Side-chain changes in a minibinder against a Salmonella fimbrial protein

The target is a fimbrial protein from Salmonella enterica. Its site centres on a strand near the C-terminus, along with neighbouring strands and loops. We have no binding measurements, so every structure and outcome here is a computed prediction.

Target sequence: MKKIIAIAALATAVSTCAHAANTFDSTLTGTPSQQNLTTHTVSFNVNTAYIPLTFTDVQQTSATDLTQTGAANRVLVSSQFSAKAGHQYHVGAVTVNGANDNQTLTASFSADTTTPSSPATKNYAHITDEANVYILLTQDSGDGLVAGSTNATYTVTDYTA

Starting binder, 63 residues: GYRPQEITVRHFLAFVDRRDADGRLRLGLVVETLAAPPGRFDPAAVRRAERRVERRAAELARQ

Predicted complex (target, then binder):
């Protein structure tokens, strides 16, 4: 997702008058008076040609009280991305930090936002036709959750042919 | 061939105690999401996501 933005165009111009004994090297000779220096700021950025996946999350503000015992595999977060034809995708294990870090969360692929029956078996997506695909963040158990801040982190791998 | 490309995704979840219109206690959820290539998330982007989720969590708590 990060892009390096070029601040200034790279411009290198060496213009010399045609004098006898003009030379070009890597050294400064003598002790020239330095007056009114002009600073040329050259910035360059290396751009990766990879177009990163863009995720749009669909928050689930539950009408169900998440402090109560609920269904296993209930969906906490739905995110979607534009999956490319001919690609395969993988979602890795979820690391949970902060509140509710005693819970196991699973990331899985889905065609919609409904609660999956076996999320752990849906960690690969095989795309024949370009489509929006969901990544569902589900809670393995139905244990009640507590108020607080939670980070859920996982890796998505894009395999192209 | 082409090598696999990886994206690290982080959901910033705030679970918030709130009362609904009926006065019942509920646990609300707001989420901000970052995605970035491997390495580390831009610290400024993380701070912005944290501030956004904090503001939205506070707003949800006041409803």
């Amino acid at each position: 997702m990060k892009k390096i933005i070029a601040i200034a165009a790279l411009a290198t111009a060496v213009s010399t008058c045609a004098h006898a004994a003009n030379t070009f090297d890597s050294t400064l000779t003598g002790t020239p008076s330095q007056q009114n220096l002009t600073t040329h700021t050259v910035s360059f950025n290396v751009n990766t040609a990879y177009i990163p996946l863009t995720f749009t999350d669909v928050q689930q503000t539950s009408a169900t009280d998440l402090t109560q015992t609920g269904a296993a595999n209930r969906v906490l977060v739905s995110s979607q991305f534009s999956a490319k034809a001919g690609h395969q995708y993988h979602v890795g294990a979820v690391t949970v930090n902060g509140a509710n870090d005693n819970q196991t969360l699973t990331a899985s692929f889905s065609a919609d936002t409904t609660t999956p029956s076996s999320p752990a078996t849906k960690n690969y997506a095989h795309i024949t036709d370009e489509a929006n695909v969901y990544i569902l963040l589900t809670q393995d158990s139905g244990d009640g959750l507590v108020a607080g801040s939670t980070n859920a982190t996982y890796t998505v791998t894009d395999y192209t042919a | 061939g082409y090598r696999p490309q990886e994206i690290t995704v982080r959901h910033f979840l705030a679970f918030v105690d709130r009362r609904d219109a009926d006065g019942r206690l509920r646990l609300g959820l707001v989420v901000e999401t970052l995605a970035a290539p491997p390495g580390r998330f831009d610290p400024a982007a993380v701070r912005r996501a944290e501030r956004r989720v904090e503001r939205r969590a506070a707003e949800l708590a006041r409803q």

The binder's first strand pairs through backbone hydrogen bonds with target residues Gly148 to Asp158, and its second strand adds side-chain contacts. Each design modifies the parent sequence, meaning the best one so far.

The first design combines Phe15→Val and Glu32→Tyr. Phe15 rests against target Leu66, Leu145, Ala147 and Thr150, while Glu32 grazes target Asp57. The predicted result is a much looser binder than the parent sequence. The pose shifts, Val15 no longer reaches Leu66 or Thr150, and Tyr32 finds no stable partner. Losing the ring may matter, but the two changes cannot be separated.

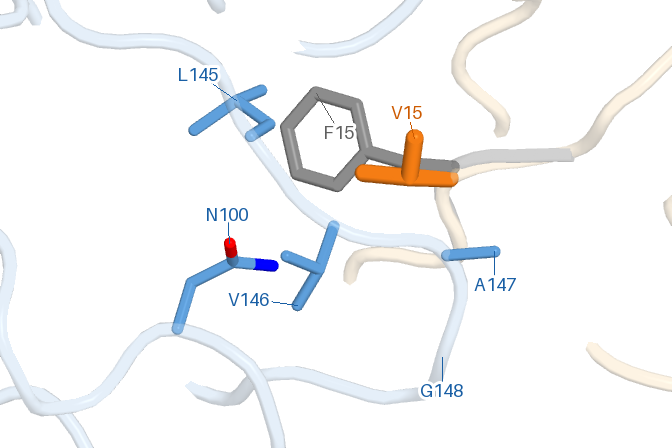
Phe15→Val near target Leu145, Val146 and Ala147, with the old side chain overlaid in gray, the new one orange and the target blue. In every panel, a dashed line is a polar contact in that particular model; the discussion ignores those that don't recur across predictions.

Next come Val9→Ala and Phe41→Leu. Val9 sits against target Phe55 and Tyr154, and Phe41 is in a loop with no lasting target contact. This variant is predicted to lose affinity. Ala9 keeps both neighbours and the backbone bond to Tyr154, though a methyl group presumably fills the space less well. Leu41 stays off the interface.

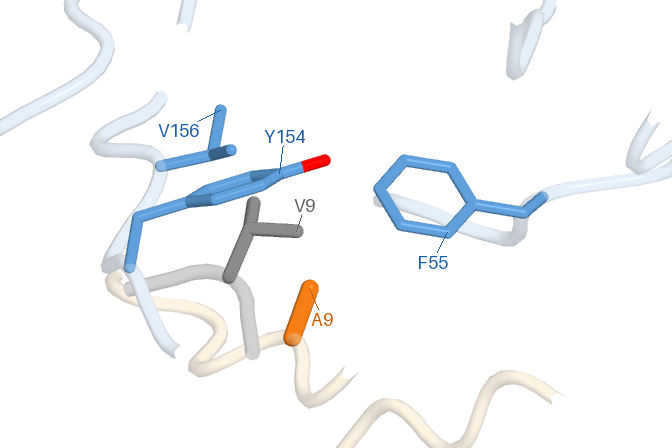
Val9→Ala beside target Phe55, Tyr154 and Val156.

Another design pairs Gln5→Lys with Leu13→Phe. Gln5 touches target Tyr50, while Leu13 contacts target Thr150 and bonds to its backbone. After these changes, the binder is expected to bind more loosely. Lys5 loses Tyr50. Phe13 reaches target Val77 and Leu137, but binder Leu29 comes off target Leu76. Either change could be responsible.

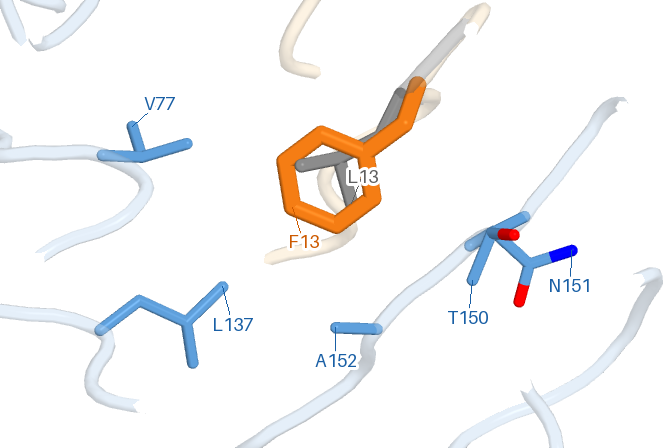
Leu13→Phe among target Val77, Leu137 and Thr150.

Leu13→Gln alone puts an amide in place of the leucine at target Thr150. Predicted binding suffers badly. The binder takes a different pose, with Gln13 bonding to the backbone of target Ala152 instead. That suggests the strand slips out of register when this position turns polar.

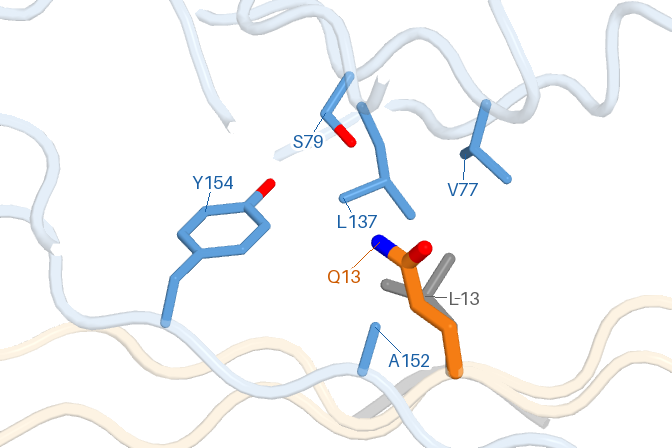
Leu13→Gln, old binder overlaid, near target Val77, Leu137 and Ala152.

Consider Leu13→Ser with Leu27→Lys. Leu13 lies on target Thr150, and Leu27, in the second strand, on target Leu66, Thr67 and Leu145 through Ala147. Relative to the parent sequence, computed affinity is sharply lowered. No reliable pose emerges. Removing two hydrophobic side chains from the interface is a plausible cause, though their shares are unknown.

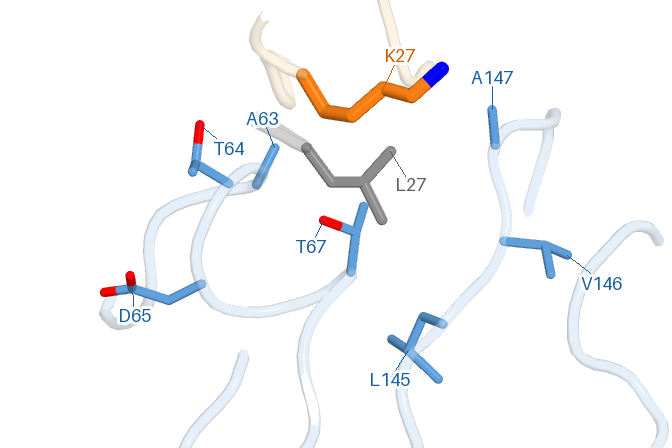
Leu27→Lys near target Thr67, Leu145, Val146 and Ala147.

Val31→Asn changes a second-strand residue that touches target Gln59 and Val77. The prediction is a far looser complex. In a different pose, Asn31 hydrogen-bonds to target Asp57. The new bond apparently cannot replace the nonpolar fit against Val77.

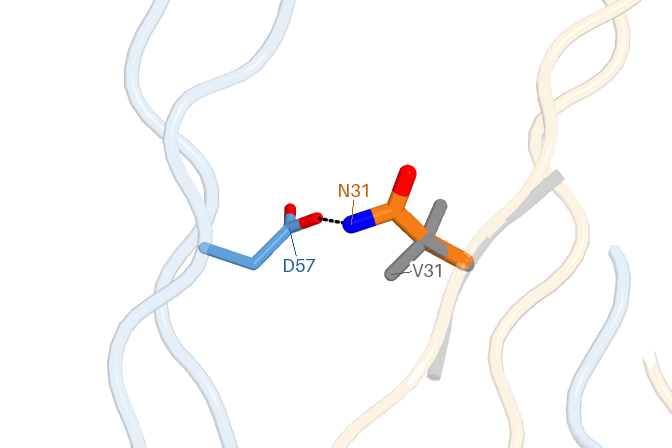
Val31→Asn, old binder overlaid, beside target Asp57.

Phe15→Leu and Val31→Ile alter the ring by target Leu145 and Ala147 and the valine by target Val77. The variant is expected to lose much of its affinity. There is no dependable pose to inspect. Both replacements are hydrophobic, so shape probably matters at one or both positions.

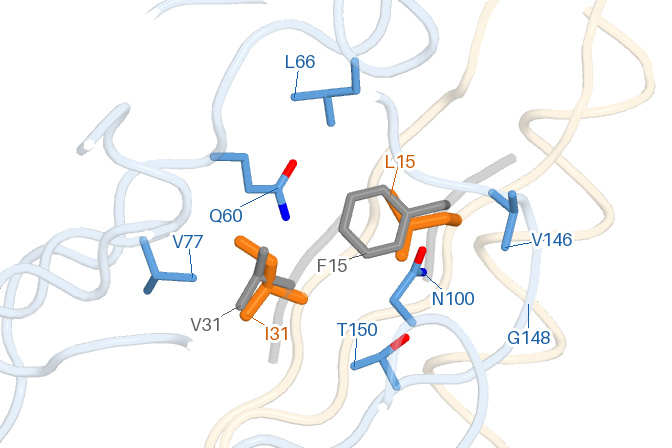
Phe15→Leu and Val31→Ile, with target Leu66, Val77, Val146 and Thr150.

Arg10→Pro replaces a residue that leans on target Asn151 and hydrogen-bonds to target Thr153. Afterwards, the modelled binder holds far more loosely. Pro10 touches Thr153 without that bond, and binder His11 trades its side-chain bond to target Tyr154 for bonds to Ser79 and Ala152. Proline lacks a backbone NH and probably distorts the middle of the paired strand.

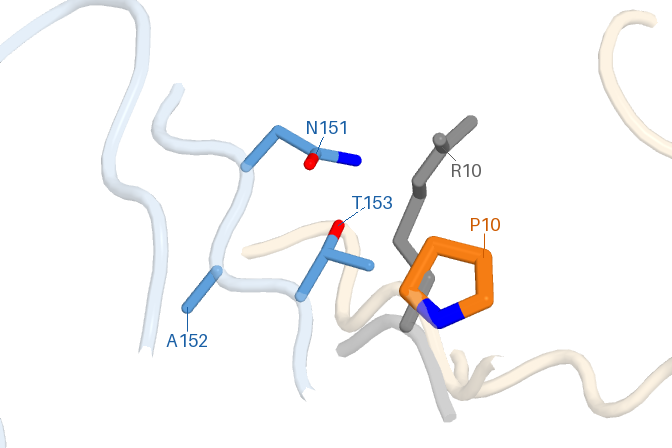
Arg10→Pro opposite target Asn151, Ala152 and Thr153.

Leu13→Lys puts a charge where leucine meets target Thr150. Here, computed binding suffers severely. The binder has no trustworthy placement, probably because a charge is costly so near target Val77 and Leu137.

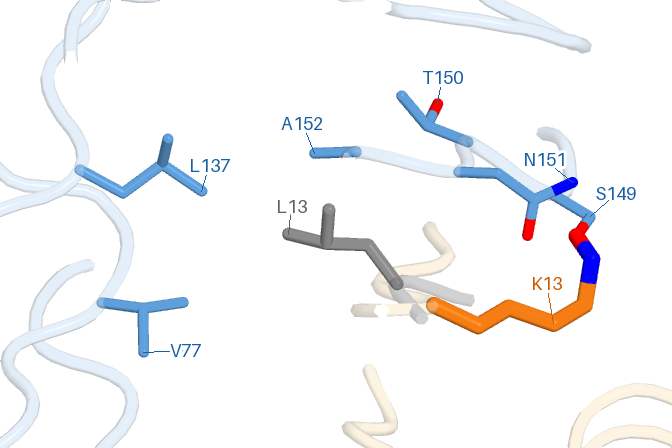
Leu13→Lys near target Val77, Leu137 and Thr150.

Now take Val9→Ala by itself, at the contact with target Phe55 and Tyr154. Predicted affinity is lower than the parent's. Ala9 again keeps both neighbours, while binder Arg10 moves its hydrogen bond from target Thr153 to Asn151. This change suffices for a loss without Phe41→Leu, likely through poorer filling.

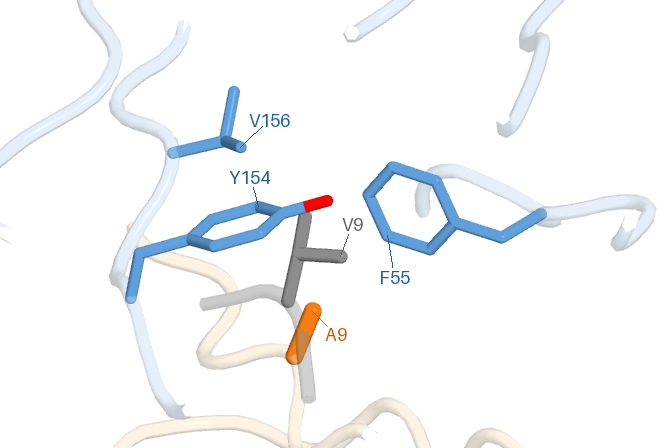
Val9→Ala alone, with target Phe55, Tyr154 and Val156.

Val30→Gly removes a side chain that only brushes target Gln59. The modelled outcome is a looser binder. Gly30 just brushes target Gln60, so contacts explain little. Glycine's flexibility may weaken the second strand.

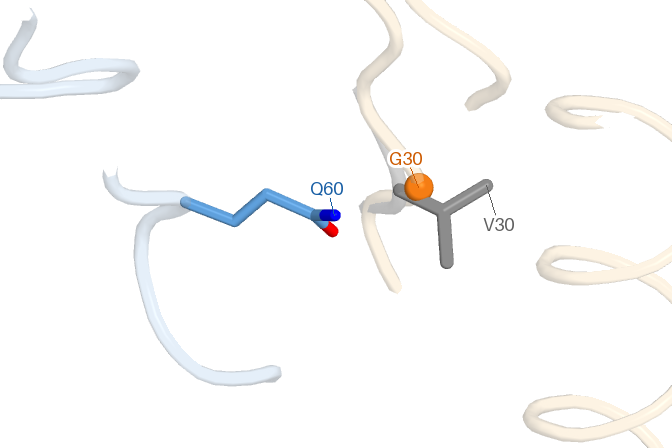
Val30→Gly, old binder overlaid, near target Gln60.

Val31→Arg comes with Asp42→Tyr. Val31 meets target Gln59 and Val77, whereas Asp42, in a loop, has no regular partner on the target. This variant is predicted to lose affinity heavily. No credible pose results. A long, charged side chain at Val77 is the natural suspect, but it is not tested alone.

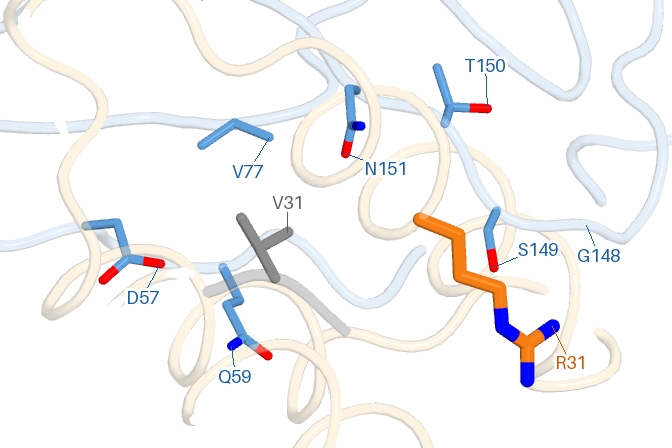
Val31→Arg, laid onto the earlier pose, near target Asp57, Gln59 and Val77.

Gly39→Asp and Glu50→Gln change a loop residue and a helix residue, neither in sustained contact with the target. After these changes, the binder is expected to bind more tightly, and this becomes the parent sequence. Asp39 stays clear of the target, and Gln50 only skims target Ser149 and Asn151. Such faint contacts do not explain the gain, and neither change can claim it alone.

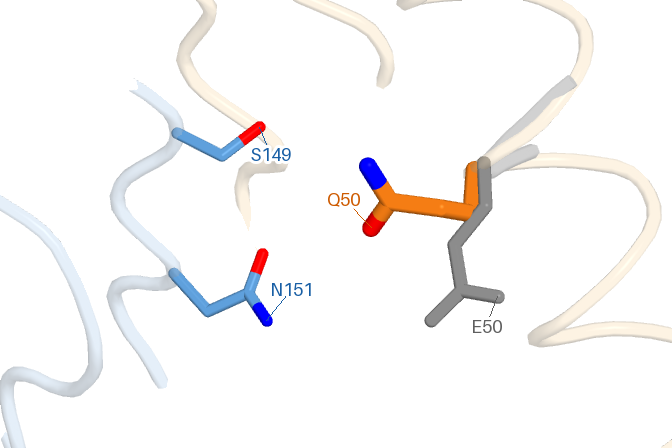
Glu50→Gln, old binder overlaid, near target Ser149 and Asn151.

On this new parent, Leu13→Ile moves the branch point of the side chain at target Thr150. Predicted binding suffers. Ile13 keeps Thr150 and adds target Val77, and binder Gln50 bonds to target Ser149. The contacts give no reason for a loss, though branching near the backbone may fit less comfortably.

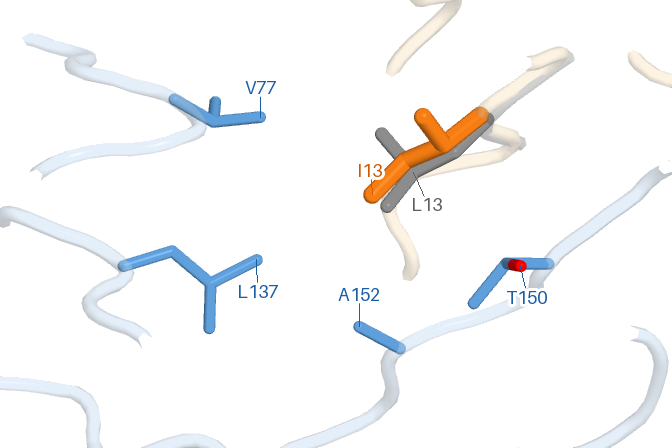
Leu13→Ile among target Val77, Leu137 and Thr150.

Consider Glu6→Arg, which reverses the charge of a residue lying on target Thr155. Against the parent sequence, computed affinity is lowered. Arg6 touches both Thr155 and Thr157, so lost contact is not the explanation. The charge may be less suitable, perhaps within the binder itself.

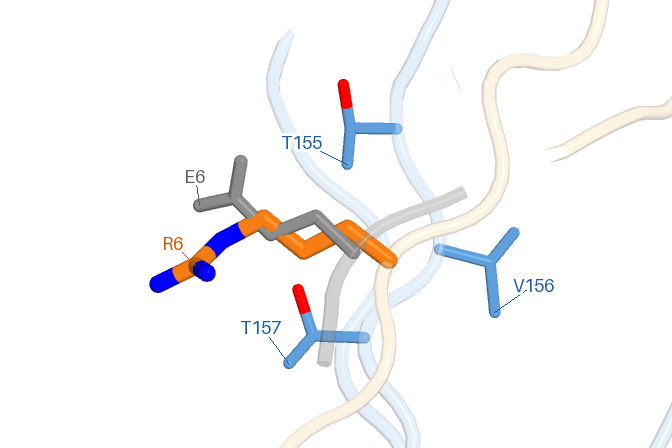
Glu6→Arg opposite target Thr155, Val156 and Thr157.

Leu13→Phe returns, now alone, at the contact with target Thr150. The prediction is a binder much looser than its parent. Phe13 again reaches target Val77 and Leu137, and binder Leu29 picks up target Gln59 and Leu66. The ring may crowd the space, since extra contacts need not mean a better fit.

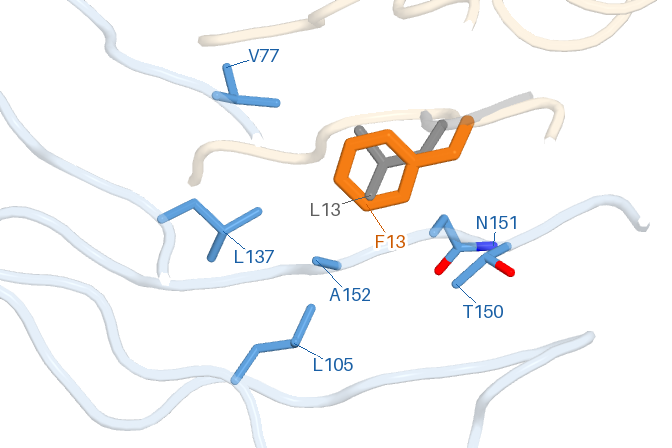
Leu13→Phe alone, among target Val77, Leu137 and Thr150.

Asp17→Pro changes a residue at the end of the first strand that hardly reaches target Ala147. This variant is predicted to gain affinity, and it becomes the parent sequence. Pro17 settles against Ala147 as the pose shifts, with binder Ile7 leaving target Tyr50 and binder Leu27 leaving target Leu66 and Thr67. A nonpolar ring probably suits Ala147 better than a carboxylate does. Unlike position 10, this spot also lies beyond the backbone pairing with the target.

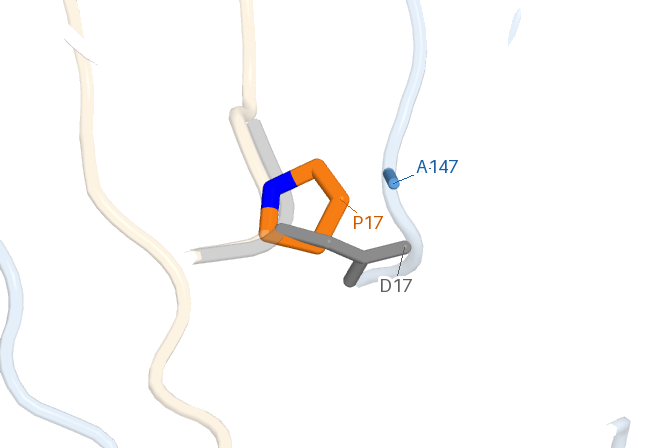
Asp17→Pro, old binder overlaid, beside target Ala147.

His11→Gln is paired with Ala14→Leu. His11 rests on target Val77 and Tyr154 and hydrogen-bonds to the latter, while Ala14 grazes target Gly148. With both changes, the modelled binder holds more loosely. The pose shifts, Gln11 gives up those contacts for a bond to target Ser79, and Leu14 lies on Gly148 and Ser149. Binder Arg10 also loses its bond to target Thr153. The missing histidine ring may be the cause, but it is not isolated.

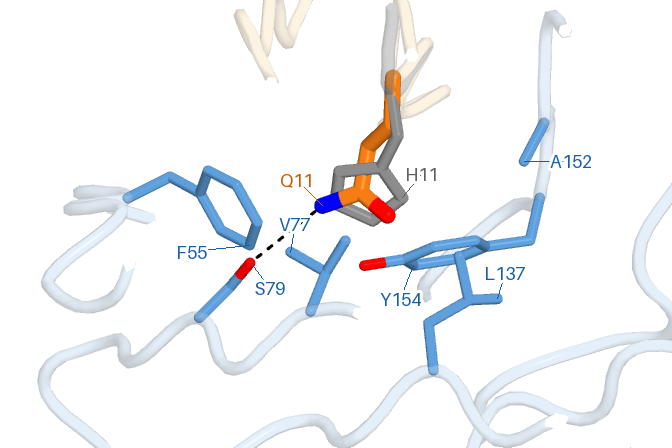
His11→Gln, old binder overlaid, near target Val77, Ser79 and Tyr154.

The best design overall carries Gly39→Asp, Glu50→Gln and Asp17→Pro. It is predicted to bind much more tightly than the starting binder, with a confidently modelled interface.

Final sequence: GYRPQEITVRHFLAFVPRRDADGRLRLGLVVETLAAPPDRFDPAAVRRAQRRVERRAAELARQ

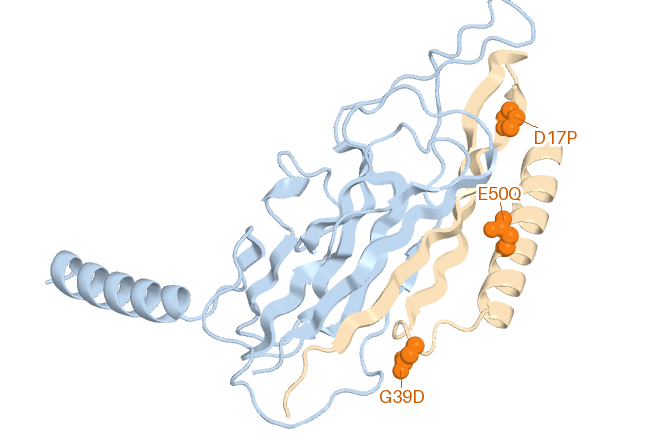
The final complex, target pale blue and binder pale orange, with the changed side chains as orange spheres.

For this target, the predictions favor a binder strand paired in register along target Gly148 to Asp158, using the backbones of binder positions 5, 7, 9, 11, 13 and 15. Position 13 does best as leucine, beating polar, charged, aromatic and beta-branched replacements. Position 9 prefers valine to alanine against target Tyr154, and Glu6 and Arg10 do better than their replacements opposite the target's threonines. His11 at target Val77 and Tyr154 and Phe15 at target Leu145 and Ala147 look worth keeping, although they are only changed in pairs.

On the second strand, the predictions favor a compact nonpolar Val31 against target Val77 and, less certainly, a hydrophobic Leu27 against target Leu145 to Ala147. They also favor Pro17 just beyond the pairing, and Asp39 with Gln50 as a pair. They argue against proline at position 10, glycine at position 30, and polar or charged groups at the hydrophobic contacts.